# Designing a minibinder against a Streptomyces anti-sigma factor antagonist

A tryptophan, its broad indole ring carried on a short helix, is the most distinctive residue of this site on a Streptomyces anti-sigma factor antagonist. The starting design was a 66-residue minibinder that met the site with a pair of strands and a helix. Every gain, loss or lack of change described here is a computed estimate, and the structures are likewise models rather than measurements.

Target sequence: MGVKDMPGVLPDSGRSAHSYSENGSTVVSFRGEIDLATAPAVRLHIDAATALPGARLIVDLRPAEFIDCAALSVLCRASRRLRDRQGAMVLVCAWSWHLRLLQAAGLGDCFRVAASMEDAHVLVRE

Starting binder: MLRFKATGEEFLLVYNGKSVRISEEQVKEIEPFIASTFREMAQGELTEEDFDSFPEVLQELVRQLQ

Backbone model:
Amino acid sequence: MGVKDMPGVLPDSGRSAHSYSENGSTVVSFRGEIDLATAPAVRLHIDAATALPGARLIVDLRPAEFIDCAALSVLCRASRRLRDRQGAMVLVCAWSWHLRLLQAAGLGDCFRVAASMEDAHVLVRE
Amino acid sequence: MLRFKATGEEFLLVYNGKSVRISEEQVKEIEPFIASTFREMAQGELTEEDFDSFPEVLQELVRQLQ
């Protein structure tokens, strides 16, 4: 019996993203479907992770089942905020089609991308 | 509403509650359209209103989902 059997439980609110600190960086992990409907929940995590000057953010896209342009828009906003505040951002992405959407949207140069968390921790420190 | 979504194994056009797989060759042909409509898609505002102006590959994909 899953959560879907209980009235009033919102499916993706607490599950679309979760955050933790690691090696001086904030990691925000995306899970499930990240789209227009779930972007507000994900944005709350991203806004918190980008609030302090000099923040280092790693966004882990590996648990995401799919992403769309709403997801990318949240990430673009985060990248601009961090750039403006002496911070840094790295995406962890192992899925070729997630990368293809980035490229198709004209965002290929907007993000630094790593294939693993280990590499991301190196890249986010420059 | 028209949406493009990327999964781990596929690139999909989603329209009218249905979806169709887009090949890498097809994605290359519609890239300028995706780039130019990014803001509309991000805000859930891309519709078939301007269908006649879509790239031919995209028109064909939309027809499959009607």

The binder's first strand ran alongside the target's F66 and I67, its second strand lay near the tryptophan, W97, and its helix crossed the target's R100, A104 and C69. Each mutant was made from the baseline, the top-ranked design at that point, and compared with it.

## E24→Q

The binder's helical E24 rested against the target's W97. With glutamine there, the mutant scored far below the baseline and was discarded.

The complex could not be modelled reliably. Glutamine keeps glutamate's shape but lacks its charge, so attraction to the target's nearby R100 may have mattered, although the starting model showed no salt bridge between them.

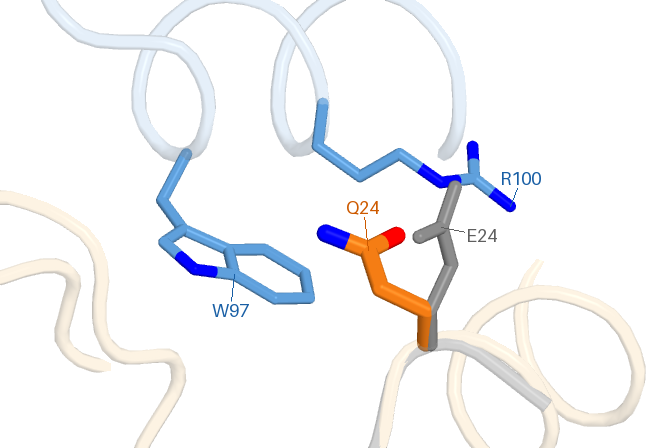
E24→Q laid onto the earlier pose near the target's W97 and R100, with the old side chain gray, the new one orange and target residues blue. Each close-up shows one of several predicted models, with close polar atoms joined by dashes; the text follows the consensus of the predictions, so the two can differ.

## T7→V, E9→D and K28→M

On the binder, strand residue T7 touched the target's F66, loop residue E9 made a backbone hydrogen bond to W97, and helical K28 grazed R100. Together, the mutations were predicted to be severely damaging, and none was kept.

No trustworthy arrangement of the chains emerged. The mutant lost a hydroxyl, shortened an acid and removed a positive charge all at once, so the cause could not be assigned.

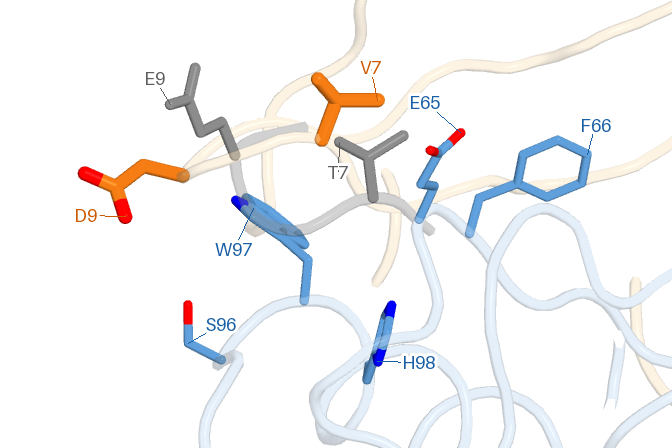
T7→V and E9→D laid onto the earlier pose, with the target's E65, F66, W97 and H98.

## A6→L, F11→E and F38→I

The binder's A6 paired its backbone with the target's I67, made a backbone hydrogen bond to H98, and nestled among W97, H98 and L101. Its F11, on the second strand, touched W97 and L101, while helical F38 covered C69, L72, S73, A105 and L107. This mutant underperformed badly in silico, leaving the baseline in place.

The binder's position was again uncertain. Leucine might have crowded a tight space, glutamate put charge against nonpolar surface, and isoleucine lacked the ring's reach, but these effects were not separated.

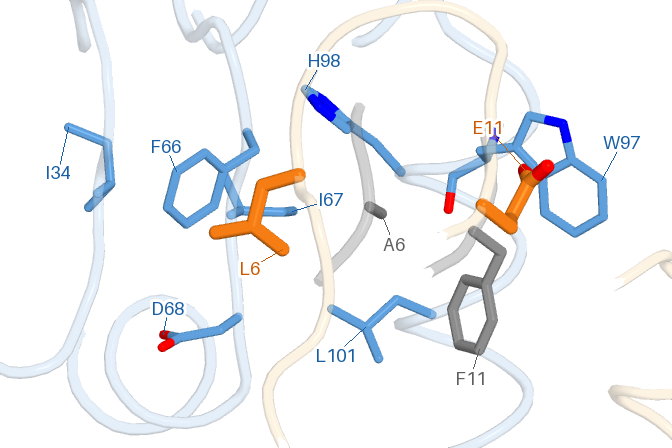
A6→L and F11→E laid onto the earlier pose, with the target's F66, I67, W97, H98 and L101.

## I34→L

From the binder's helix, I34 leaned on the target's A104 and A105. The leucine mutant scored below the baseline and was set aside.

L34 retained A104 but lost A105, while the binder's T7 gained contact with the target's E65. Alanines offer a shallow surface, and isoleucine's branch near the backbone probably covered it better.

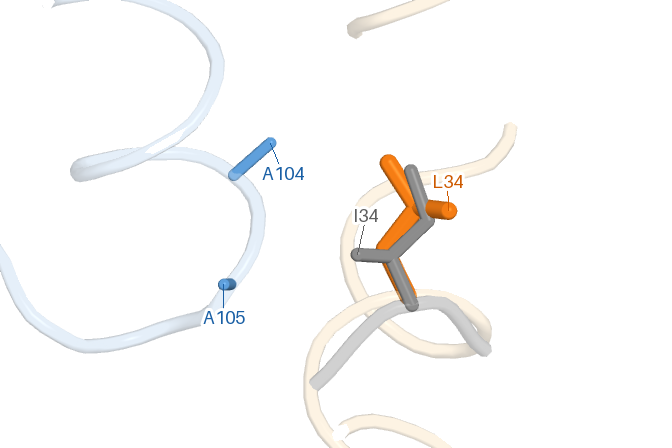
I34→L beside the target's A104 and A105.

## E10→A

E10, on the binder's second strand, only brushed the target's W97. Trimming it to alanine was predicted to be advantageous, and this mutant became the baseline.

A10 stayed just as peripheral, and the binder's E24 lost its contact with W97. The contacts did not explain the gain, though removing an acid next to E9 might have eased repulsion within the binder.

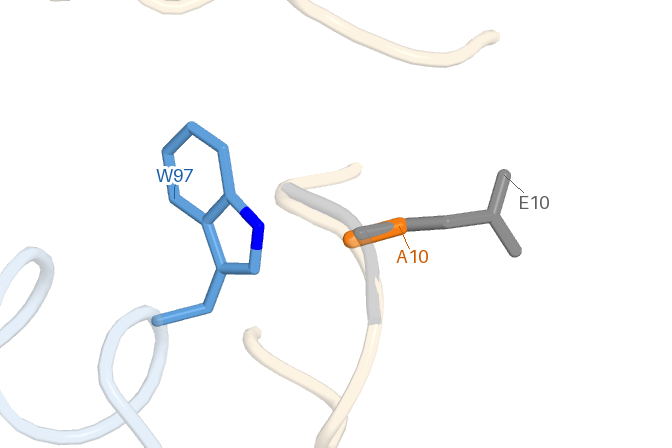
E10→A near the target's W97.

## G8→R

G8 sat in the loop between the binder's strands, with only glancing contact to the target's E65, W95, W97 and H98. The arginine mutant outperformed the baseline by a wide margin in silico and replaced it.

R8 hydrogen-bonded to the backbone of the target's R62, P63 and A64 and lay against W95. It also engaged E65 through packing, a salt bridge and a backbone-to-backbone hydrogen bond. Arginine's long stem and hydrogen-donating tip probably suited this mix of ring, carbonyls and acid. Elsewhere, the binder's M1 reached L36 and its A35 reached A105, while its R3 and K5 gave up salt bridges with the target's D35.

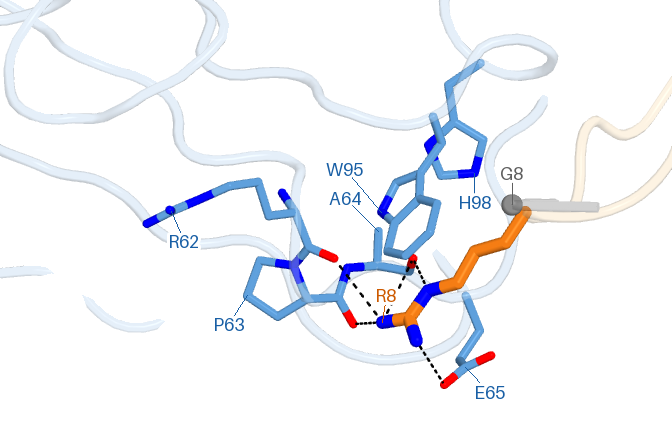
G8→R with the target's R62, P63, A64, E65, W95 and H98.

## T7→D

The binder's T7 still lay against the target's F66. Aspartate was predicted to be tolerated, with no real change, so threonine stayed.

D7 kept that contact, while the binder's K5 picked up D68 and its F11 picked up R100. Position 7 apparently did not need threonine's particular shape.

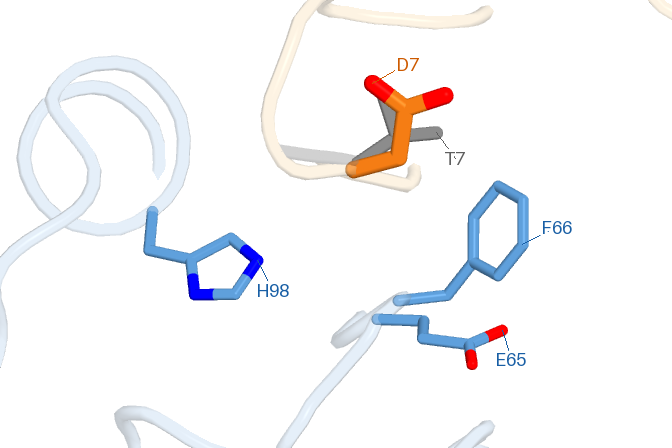
T7→D with the target's E65, F66 and H98.

## A35→S

The binder's helical A35 touched the target's A105 and shared a backbone hydrogen bond with A104. The serine mutant scored about level with the baseline and was not adopted.

Both interactions survived, although the binder's M1 left L36. Serine was presumably small enough to preserve the close approach, and its hydroxyl found no new partner.

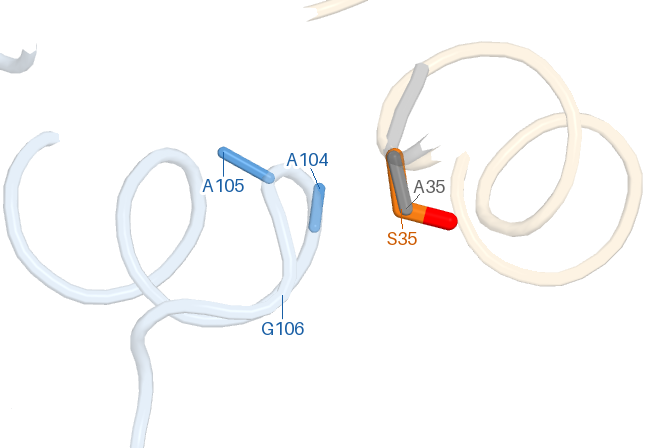
A35→S with the target's A104, A105 and G106.

## A6→P

Binder residue A6 combined backbone bonds to the target's I67 and H98 with a snug fit against W97 and L101. Proline here scored far below the baseline and was rejected.

No dependable model of the complex resulted. Proline has no backbone NH to donate and fits poorly within strands, so it probably disrupted the pairing with I67.

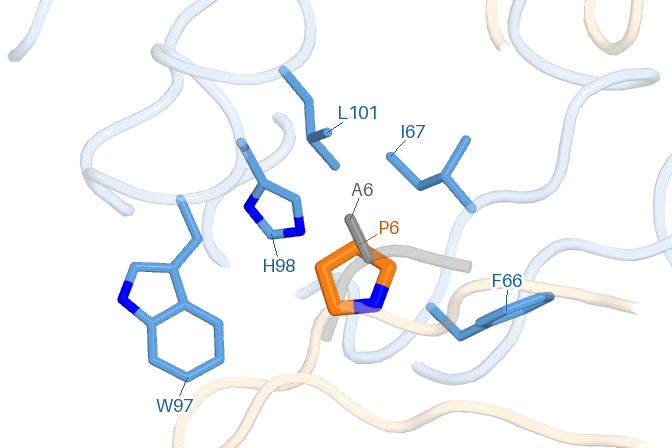
A6→P among the target's F66, I67, W97, H98 and L101.

## E24→K

In the current baseline, the binder's E24 lay against the target's R100 and formed a salt bridge with it. Reversing the charge was predicted to be damaging, and glutamate was retained.

K24 touched W97 instead, as did the binder's V27, and the M1–L36, A35–A105 and F38–C76 contacts from binder to target disappeared. Both lysine and glutamine removed an acid near R100, which suggests that negative charge helped. Glutamine's larger penalty came in a different baseline, so the sizes were not directly comparable.

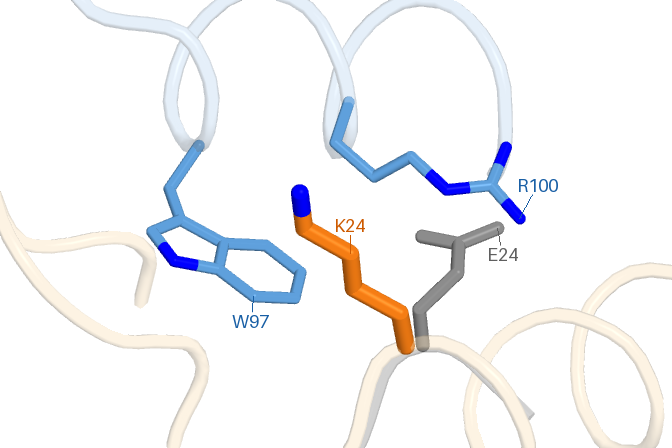
E24→K with the target's W97 and R100.

## F38→L

The ring of the binder's F38 spanned the target's C69, L72, S73, C76, A105 and L107. With leucine in its place, the design underperformed heavily in silico, so phenylalanine remained.

L38 held on to C69, L72 and A105 but no longer reached S73, C76 or L107, and the binder's M1 lost L36. This largely nonpolar hollow between target helices seemed to need bulk and reach as well as hydrophobicity.

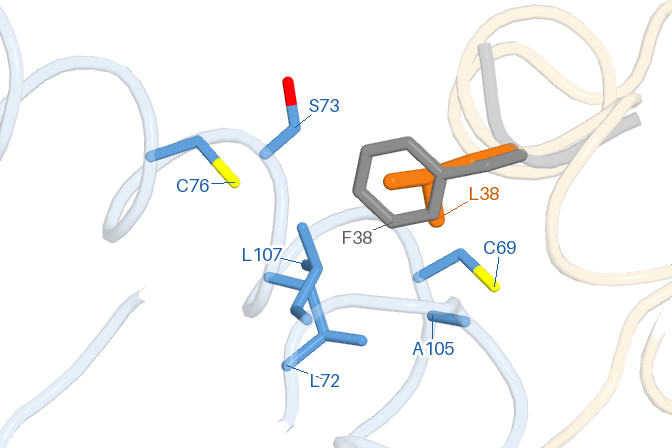
F38→L with the target's C69, L72, S73, C76, A105 and L107.

## G44→V

G44, in the loop following the binder's helix, scarcely met the target's L36. Valine was predicted to be highly damaging and was not carried forward.

V44 touched C69, and the binder's A42 gained a backbone hydrogen bond to S73. However, its M41 lost C69, F38 lost S73 and M1 lost L36. Glycine often takes backbone angles at helix ends that valine cannot comfortably adopt, so the mutation may have shifted this end of the interface.

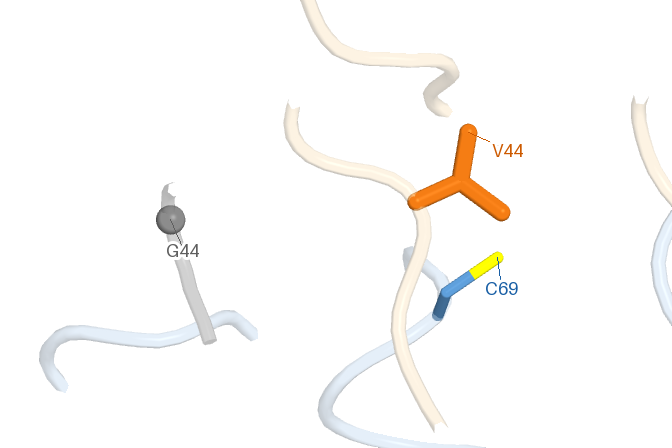
G44→V near the target's C69, with the old binder laid onto the new pose.

## T7→S, F11→M and M41→L

The binder's T7 contacted the target's F66, its F11 contacted W97 and L101, and its helical M41 contacted C69. The combined mutant scored above the baseline, and all three mutations were carried forward.

S7 and L41 kept their predecessors' partners, while M11 added R100 to W97 and L101. The binder's M1 lost L36, and its A35 lost the backbone bond to A104. Flexible methionine may have fitted the surface better, but no mutation was tested alone, so the credit belonged to the set.

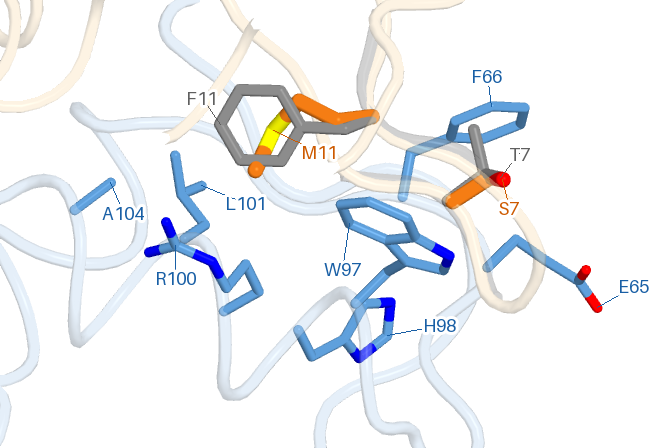
F11→M and T7→S with the target's F66, W97, R100 and L101.

## E9→L

The binder's loop residue E9 made a backbone hydrogen bond to the target's W97. Its leucine replacement scored far below the baseline and was dropped.

That bond persisted. The binder's F4 gained a backbone bond with C69, and its K5 gained contact with D68 and a salt bridge with E33. Meanwhile, its helix lost the E24–R100, E31–A104 and F38–L72 packing. The binder may have tilted toward its strand at the helix's expense, though the local contacts did not reveal why.

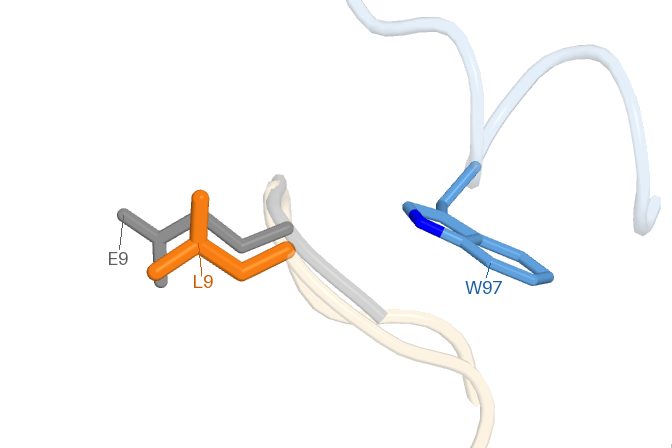
E9→L beside the target's W97.

## R8→H

The binder's R8 bonded to the target backbone from R62 to E65, formed a salt bridge with E65 and rested on W95. Histidine neither outperformed nor underperformed it appreciably in silico, and arginine stayed.

H8 hydrogen-bonded to W95 and the A64 backbone, and packed against A64, E65 and W95. The salt bridge thus appeared dispensable. Filling the space and making hydrogen bonds, which both side chains did, probably mattered more.

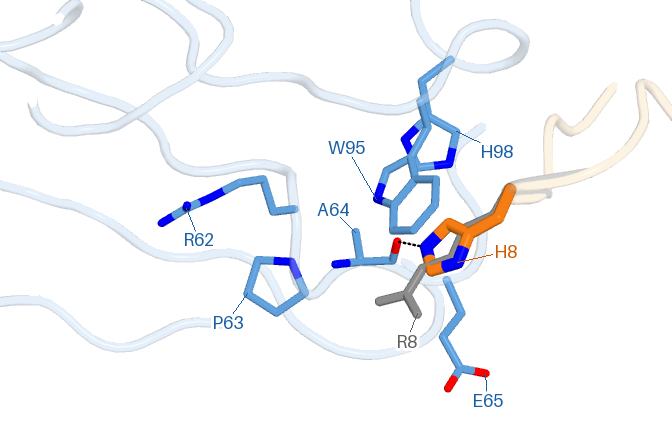
R8→H with the target's R62, P63, A64, E65 and W95.

## L12→Y

L12, on the binder's second strand, lay at the fringe of the target's F66. Tyrosine was predicted to be tolerated without benefit, so leucine was kept.

Y12 made fuller contact with F66, and the binder's V27 reached W97. Extra packing at this rim evidently added little.

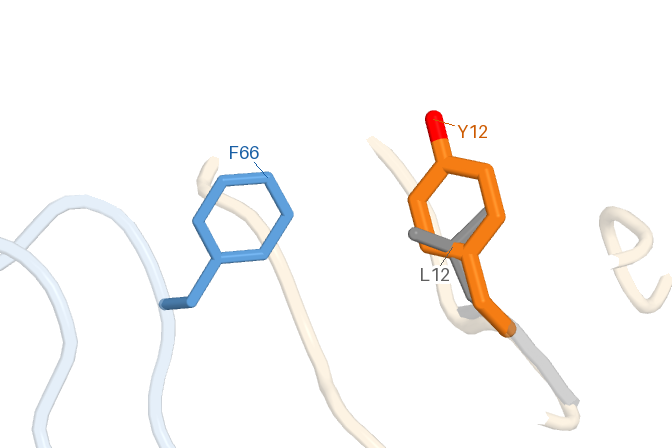
L12→Y beside the target's F66.

## The final design

The best design overall carried T7→S, G8→R, E10→A, F11→M and M41→L. It scored far above the start, and its interface was modelled with confidence.

Final binder: MLRFKASREAMLLVYNGKSVRISEEQVKEIEPFIASTFRELAQGELTEEDFDSFPEVLQELVRQLQ

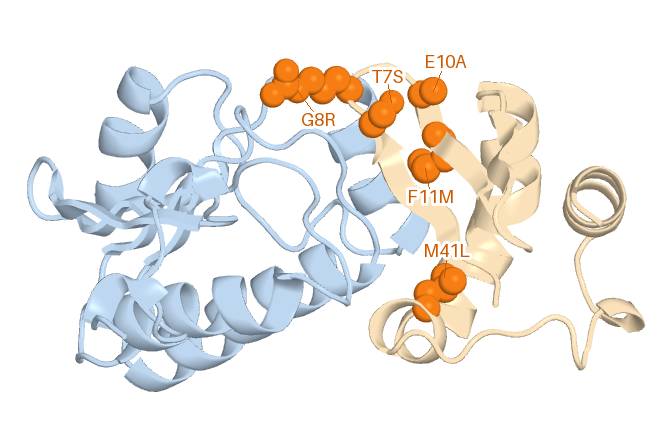
The final complex, with the target pale blue, the binder pale orange and side chains that differ from the start as orange spheres.

## What this target wants from a binder

The predictions favored a strand paired with the target's I67, with alanine at binder position 6 fitting among W97, H98 and L101. Position 8 did best with a substantial hydrogen-bonding side chain, arginine or histidine, between the target's E65 and W95. The binder's phenylalanine or methionine at 11 covered W97 and L101, position 7 accepted several small polar residues, and alanine was preferred to glutamate at 10.

Along the binder's helix, the models favored phenylalanine at 38 in the hollow lined by the target's L72, C76 and L107, isoleucine at 34 over A104 and A105, and a small residue at 35. They also favored glutamate at 24 near the target's R100, which the binder's E31 engaged too.

The predictions argued against proline at binder position 6, leucine at 9, 34 or 38, valine at 44, and loss of the acid at 24. New contacts offered little when they lay at the rim or came at the expense of the helix's existing fit.